Shaping a minibinder against a bacterial helicase

The target was a protein annotated as a helicase from Gammaproteobacteria, and the sequence used may represent just one domain of it.

Target sequence: MKFRFLLWMLGLLMSRASRSNPAFQQQLAGKALTFQLQTFDGKVARHFVVSDQRITSRAGTVAEPAFAICFKDAAFGFATLQAKNKQLAFMKGIQDQDIQIKGNPGLVIWFQGLMKYLKPRKKKV

The site centred on the target's N-terminal helix, where aromatic and aliphatic side chains lay between basic residues, and extended to a nearby strand and a C-terminal loop. The binder was a helical protein of 93 residues.

Starting binder: SGLSVDEVEELQIILLVAFFRTYDGIEEVSEEEEKKEYKETKKLVKNPLKEFGLTTPESMIELLKFTIEFFKGIAPEDEKFQKFVDKIYKKVQ

Modelled complex:
């Protein structure tokens, strides 16, 4: 449940940011693609459709995503996406073969850049 | 609790709206803006029960409780949000 929940929340946060955050919207300009986050066995998976500067998401896999980030299991995926330093956690995971990237690695770099827009804002003073 | 599937779904959507408002740093909204946010969030959340394979009020309440615990960990010092989620938690006990 934990990894499925986190992927669902990621989808909601991205979809909301695509409608309300101009800086996030600018990162989607010119993109028309589907990407995917999943476990190695695909039992936990979510795909994300980017079109018209919007993101929507659905549970499950698609046949030909532009890229997929695959985590060895759900517990590892949950821990990685919540890491304090996500870039370091991803790099170690790839290095240790606990994360596999399928498809276009340049688009994975683009995806990493989107995640900075999903941090909670601090309370206004 | 005695809540129906629809009532638990409504609580889940209301919780998400409150969380997103806190996440964006927005302290107050008009009643009209809140209704708009509810409708938009409901569209984004489209049958969260189908996505988790949950079909009973009890299993949906477990998802709701997990969501509350997750959000409390993200915003531990937001007293207004903490009080709000405690109200929801009491409704499902």

All structures and binding outcomes described here came from computation, and none was measured. Each candidate made one substitution in the working design, meaning the best binder so far.

1. Phe20, in the binder's first helix, lay against target Leu12, Leu13 and Arg16 and was changed to Leu. Predicted binding was about the same, and Phe stayed. Of those partners, leucine reached only Arg16, suggesting that the ring's extra contacts brought little net benefit.

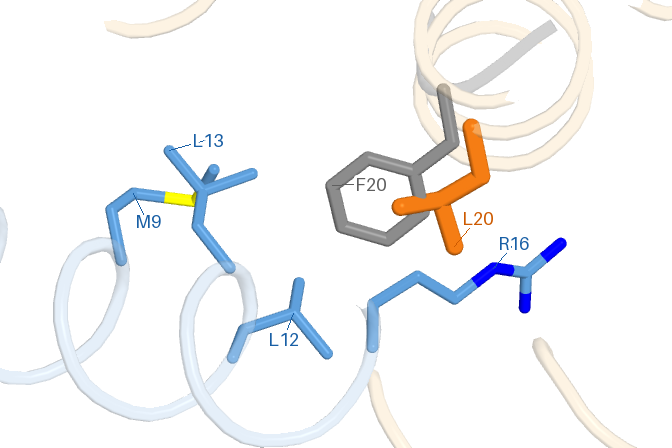
Phe20 to Leu, with the old side chain gray, the new one orange, and target Met9, Leu12, Leu13 and Arg16 blue. Throughout, dashed lines are the polar contacts of just the one model drawn; a bond that most other predictions lack is treated as absent in the text.

2. Asp24 to Gln replaced a first-helix residue that formed a salt bridge with target Arg16. The modelled interaction was essentially unchanged, so Asp remained. Glutamine hydrogen-bonded to target Arg16 and Ser20, which may have compensated for the missing charge pair.

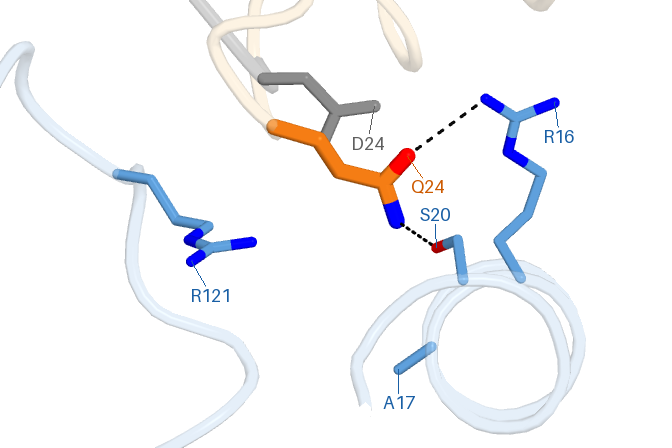
Asp24 to Gln, with target Arg16, Ser20 and Arg121.

3. Val45, in the binder's second helix, touched target Trp8 and was changed to Arg. This candidate was predicted to bind about as tightly and was set aside. Arginine leaned on target Leu12 instead, apparently trading one nonpolar contact for another through the hydrocarbon part of its side chain.

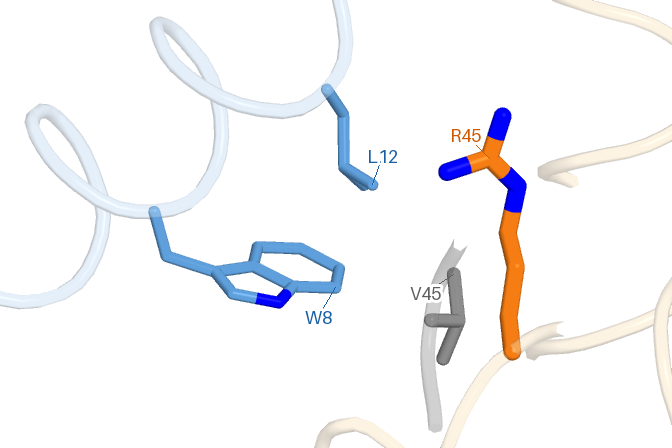
Val45 to Arg, with target Trp8 and Leu12.

4. Phe20 to Met again replaced the binder ring beside target Leu12, Leu13 and Arg16. Predicted binding was weaker, and Phe was retained. Methionine kept target Leu12 and Arg16, more than leucine had, so lost contacts did not explain the result. Ordering its flexible chain may have carried a cost.

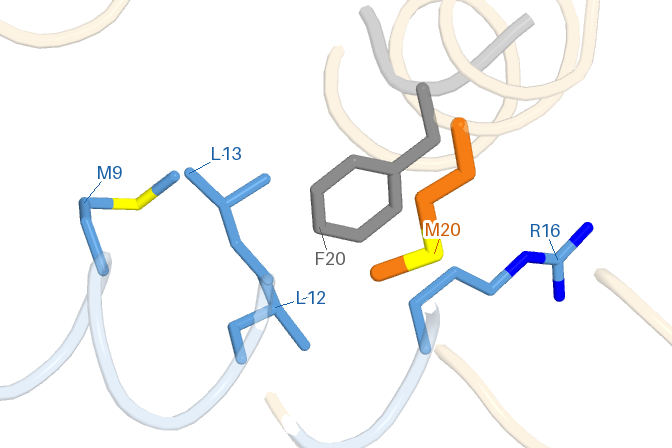
Phe20 to Met, with target Leu12, Leu13 and Arg16.

5. Thr67, in the binder's third helix, rested against target Phe5 and was changed to Met. The modelled interaction got much stronger, and this became the working design. Methionine also met Phe5, and its long, sulfur-containing chain probably suited the aromatic ring better than short, polar threonine. The second helix gained contacts too: binder Pro48 made a backbone hydrogen bond to target Trp8 and touched target Leu12, while binder Leu49 reached Trp8.

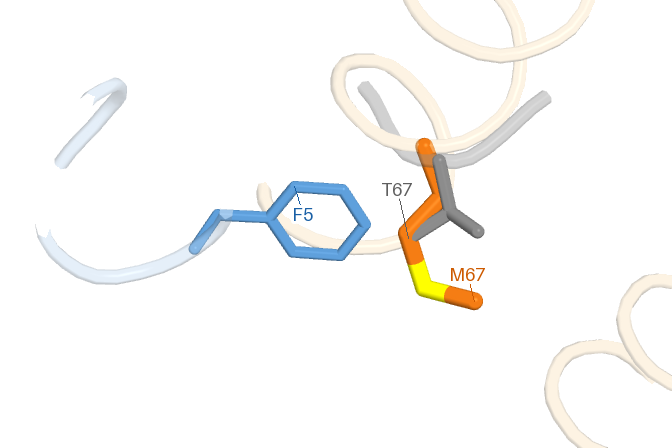
Thr67 to Met, beside target Phe5.

6. Phe52 to Ile altered a second-helix residue that spanned target Arg4, Phe5 and Trp8. The candidate was predicted to bind far more weakly and was dropped. Isoleucine kept Phe5 and Trp8 but lost Arg4, and binder Pro48 lost its hydrogen bond. A short, branched chain probably could not replace the broad face of the ring.

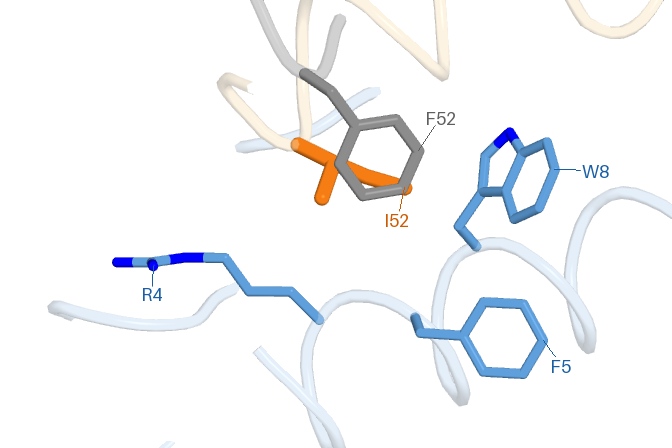
Phe52 to Ile, with target Arg4, Phe5 and Trp8.

7. Phe84, in the binder's fourth helix, had no lasting contact with the target and was changed to Leu. The modelled interaction got weaker, so Phe stayed. Leucine was also away from the interface, yet binder Leu16 and Pro48 let go of target Trp8 as other residues met it. Phe84 may have helped position the binding helices from within the fold.

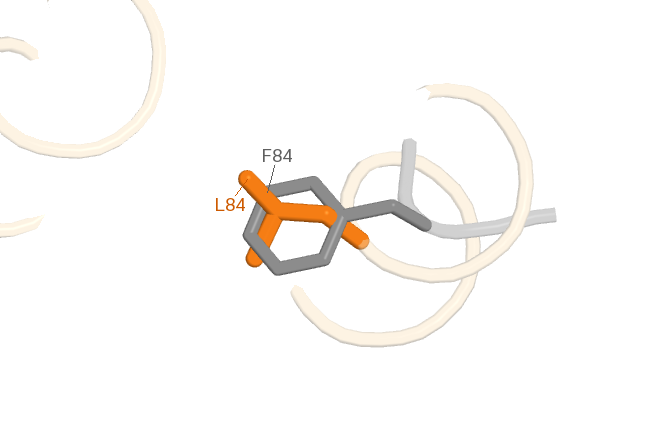
Phe84 to Leu, with no target residue near enough to show.

8. Phe52 to Asp put an acid in place of the binder ring lying across target Arg4, Phe5 and Trp8. Predicted binding was much weaker, and the working design stood. Aspartate only grazed target Trp8, Arg46 and Ala59. Despite the nearby arginines, this spot appeared to need nonpolar surface more than a complementary charge.

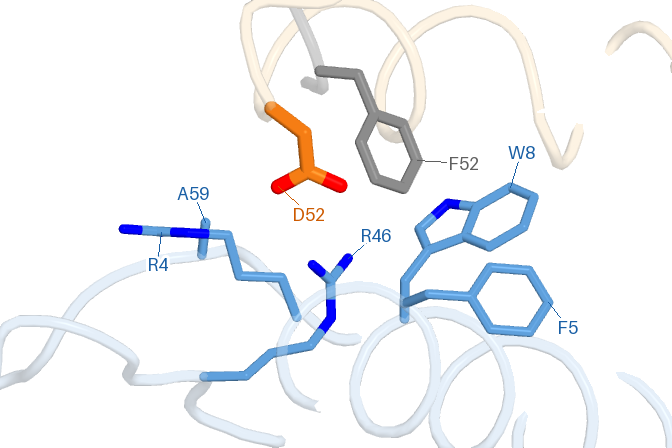
Phe52 to Asp, with target Arg4, Phe5, Trp8, Arg46 and Ala59.

9. Phe71, in the binder's third helix, contacted target Phe5 and Met9 and was changed to Trp. The modelled interaction got far weaker, and the substitution was discarded. Tryptophan kept both partners, but binder Pro48 lost its hydrogen bond and binder Leu49 parted from target Trp8. The larger ring may have disturbed how the neighbouring helix sat.

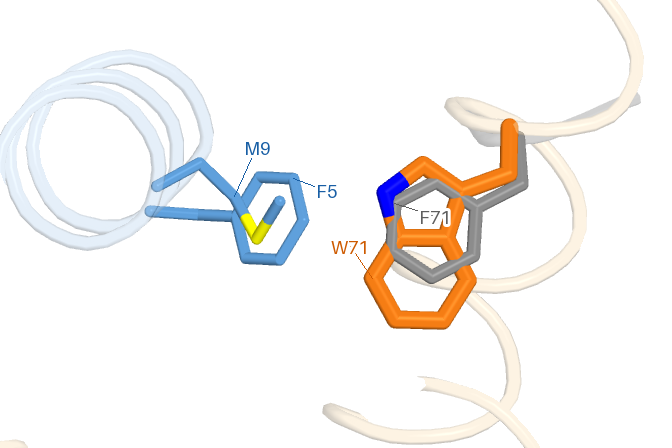
Phe71 to Trp, with target Phe5 and Met9.

10. Phe52 to Leu placed another aliphatic chain where the binder met target Arg4, Phe5 and Trp8. This candidate was predicted to bind much more weakly, so Phe remained. Leucine reached Arg4 and Trp8 but missed Phe5. Taken with isoleucine and aspartate, this suggested that the ring's size and flat shape mattered beyond hydrophobicity alone.

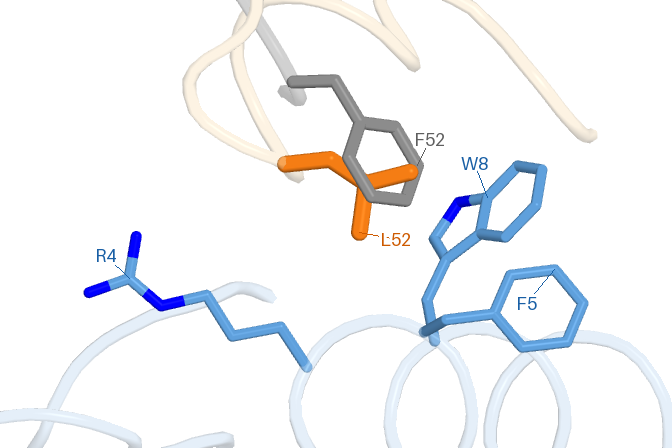
Phe52 to Leu, with target Arg4, Phe5 and Trp8.

11. Leu16, in the binder's first helix, sat against target Trp8 and was changed to Ile. Predicted binding was weaker, and Leu was kept. Isoleucine only brushed Trp8, and binder Glu51 lost a hydrogen bond to the backbone of target Ala59. Branching closer to the backbone probably left less bulk within reach of the ring.

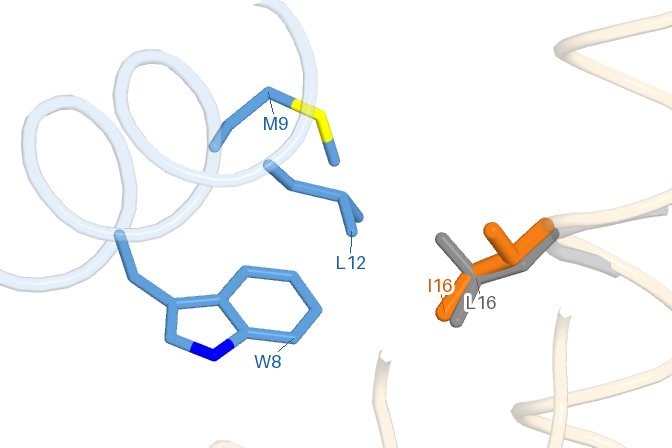
Leu16 to Ile, with target Trp8, Met9 and Leu12.

12. Asp24 to Glu lengthened the binder acid paired with target Arg16. The modelled interaction got weaker, leaving Asp in place. The salt bridge survived and binder Glu37 formed another with Arg16, but binder Leu16 and Pro48 lost contacts around target Trp8 and Leu12. Similarly sized glutamine had been tolerated earlier, so these shifts seemed a likelier cause than length alone.

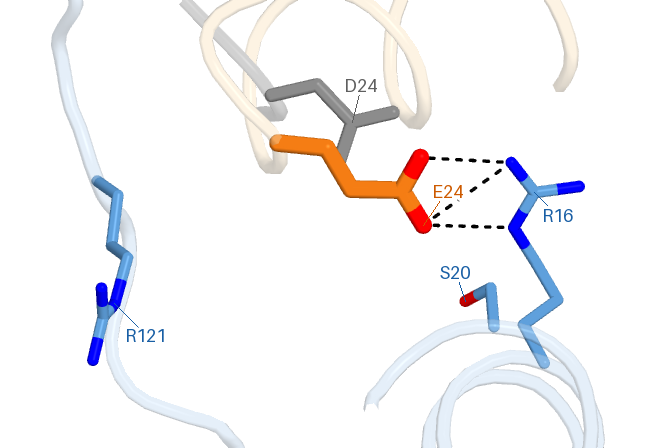
Asp24 to Glu, with target Arg16, Ser20 and Arg121.

13. Pro48 to Leu changed a second-helix residue that touched target Trp8 and Leu12 and hydrogen-bonded to Trp8 through its backbone. The candidate was predicted to bind more tightly and became the working design. Leucine lay against target Phe5 and Trp8 without that hydrogen bond, while binder Glu62 and Leu63 reached target Met1. A larger nonpolar chain, and perhaps a more regular helix without proline, seemed to outweigh the contacts given up.

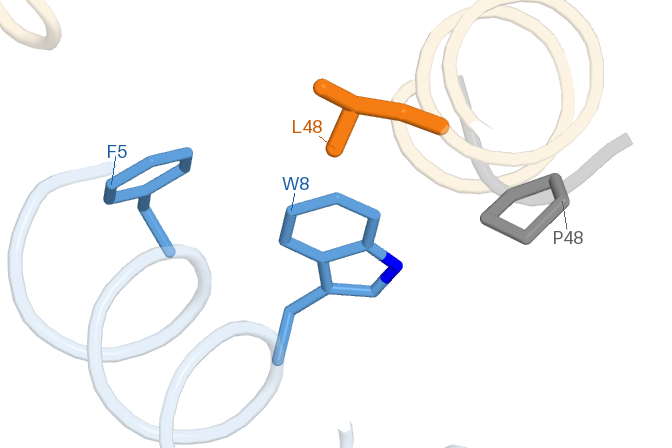
Pro48 to Leu beside target Phe5 and Trp8, with the old binder overlaid on the new pose.

14. Lys83, in the binder's fourth helix, made no consistent contact with the target and was changed to Glu. Predicted binding hardly moved, and Lys stayed. Glutamate found no partner either, so the reversed charge was probably too remote to matter.

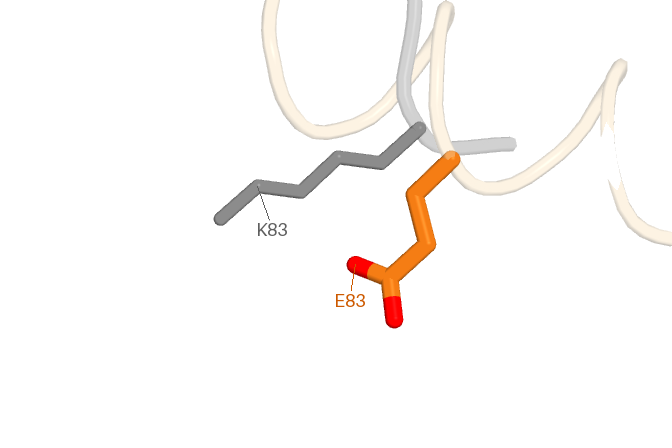
Lys83 to Glu, with no target residue close enough to appear.

15. Tyr23 to Phe removed a hydroxyl from the binder's first helix. The tyrosine touched target Leu13, Leu118, Lys119 and Pro120 and hydrogen-bonded to the backbones of Leu118 and Lys119. The modelled interaction was about as strong, and Tyr was retained. Phenylalanine lost those bonds but kept a backbone-to-backbone bond with target Arg121 and gained contacts with target Arg16 and Ala17, which may have balanced the loss.

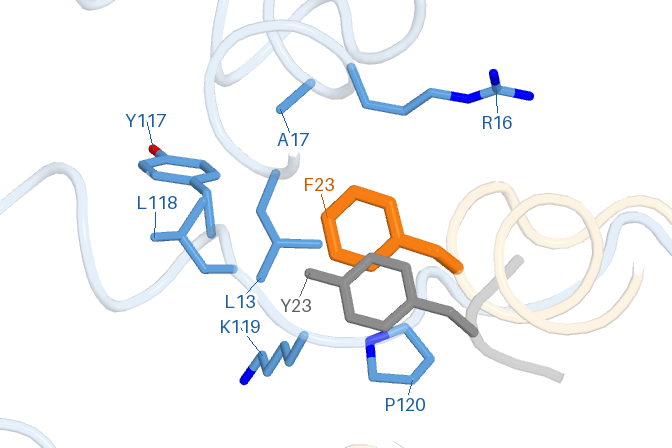
Tyr23 to Phe, with target Leu13, Arg16, Ala17 and Tyr117 through Pro120.

16. Binder Phe20, now touching target Leu12 and Arg16, was changed to Leu. Predicted binding was stronger, and the substitution joined the working design. Leucine again contacted only Arg16, but this time binder Leu44 met target Trp8 and binder Asn47 hydrogen-bonded to it. With Met67 and Leu48 present, the smaller residue may have let the second helix settle in a way it had not in the first candidate.

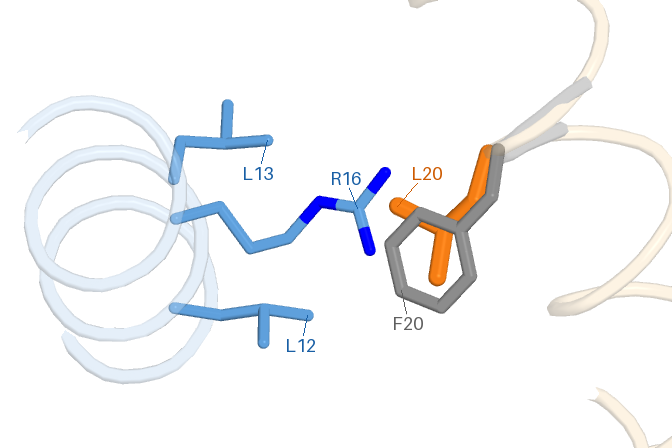
Phe20 to Leu, with target Leu12, Leu13 and Arg16.

17. Leu44, in the binder's second helix, lay against target Trp8 and Leu12 and was changed to Tyr. The candidate was predicted to bind about equally well, so Leu stayed. Tyrosine kept both contacts and added a hydrogen bond to target Arg19, which perhaps gained little in competition with water.

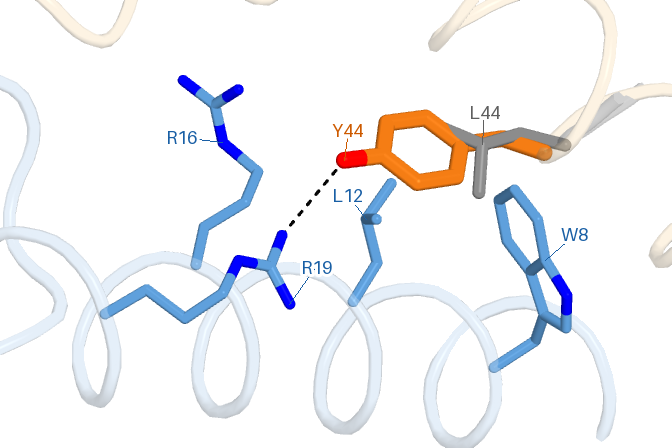
Leu44 to Tyr, with target Trp8, Leu12, Arg16 and Arg19.

The best design overall combined Thr67 to Met, Pro48 to Leu and Phe20 to Leu. It was predicted to bind much more tightly than the start, with a confidently modelled interface.

Final binder: SGLSVDEVEELQIILLVAFLRTYDGIEEVSEEEEKKEYKETKKLVKNLLKEFGLTTPESMIELLKFMIEFFKGIAPEDEKFQKFVDKIYKKVQ

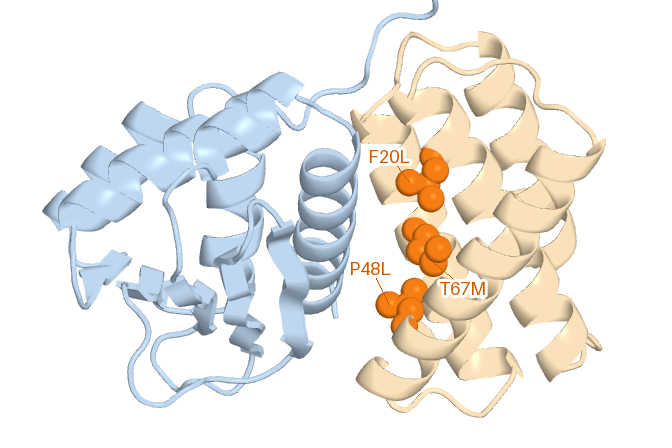
The final complex, with the target pale blue, the binder pale orange and the substituted side chains as orange spheres.

The predictions favored a close nonpolar fit around target Phe5 and Trp8. On the binder, that meant a long hydrophobic chain at Met67, leucine at 48 bridging both rings, and phenylalanine at 52 and 71. Binder Phe66 and Phe70 also lined this patch but were never varied. Along the same target helix, binder position 44 accepted Leu or Tyr, and position 20 favored Leu once Met67 and Leu48 were present. Toward the edge, either Tyr or Phe served at binder position 23 against the target loop, and Asp or Gln at 24 partnered target Arg16.

The predictions argued against aliphatic or acidic replacements for binder Phe52, a bulkier ring at 71, Ile at 16, Met at 20, Glu at 24, and Leu at 84, even though that position lay outside the interface. Added hydrogen bonds and salt bridges did not reliably strengthen predicted binding, whereas every gain came with new contacts at target Phe5 or Trp8.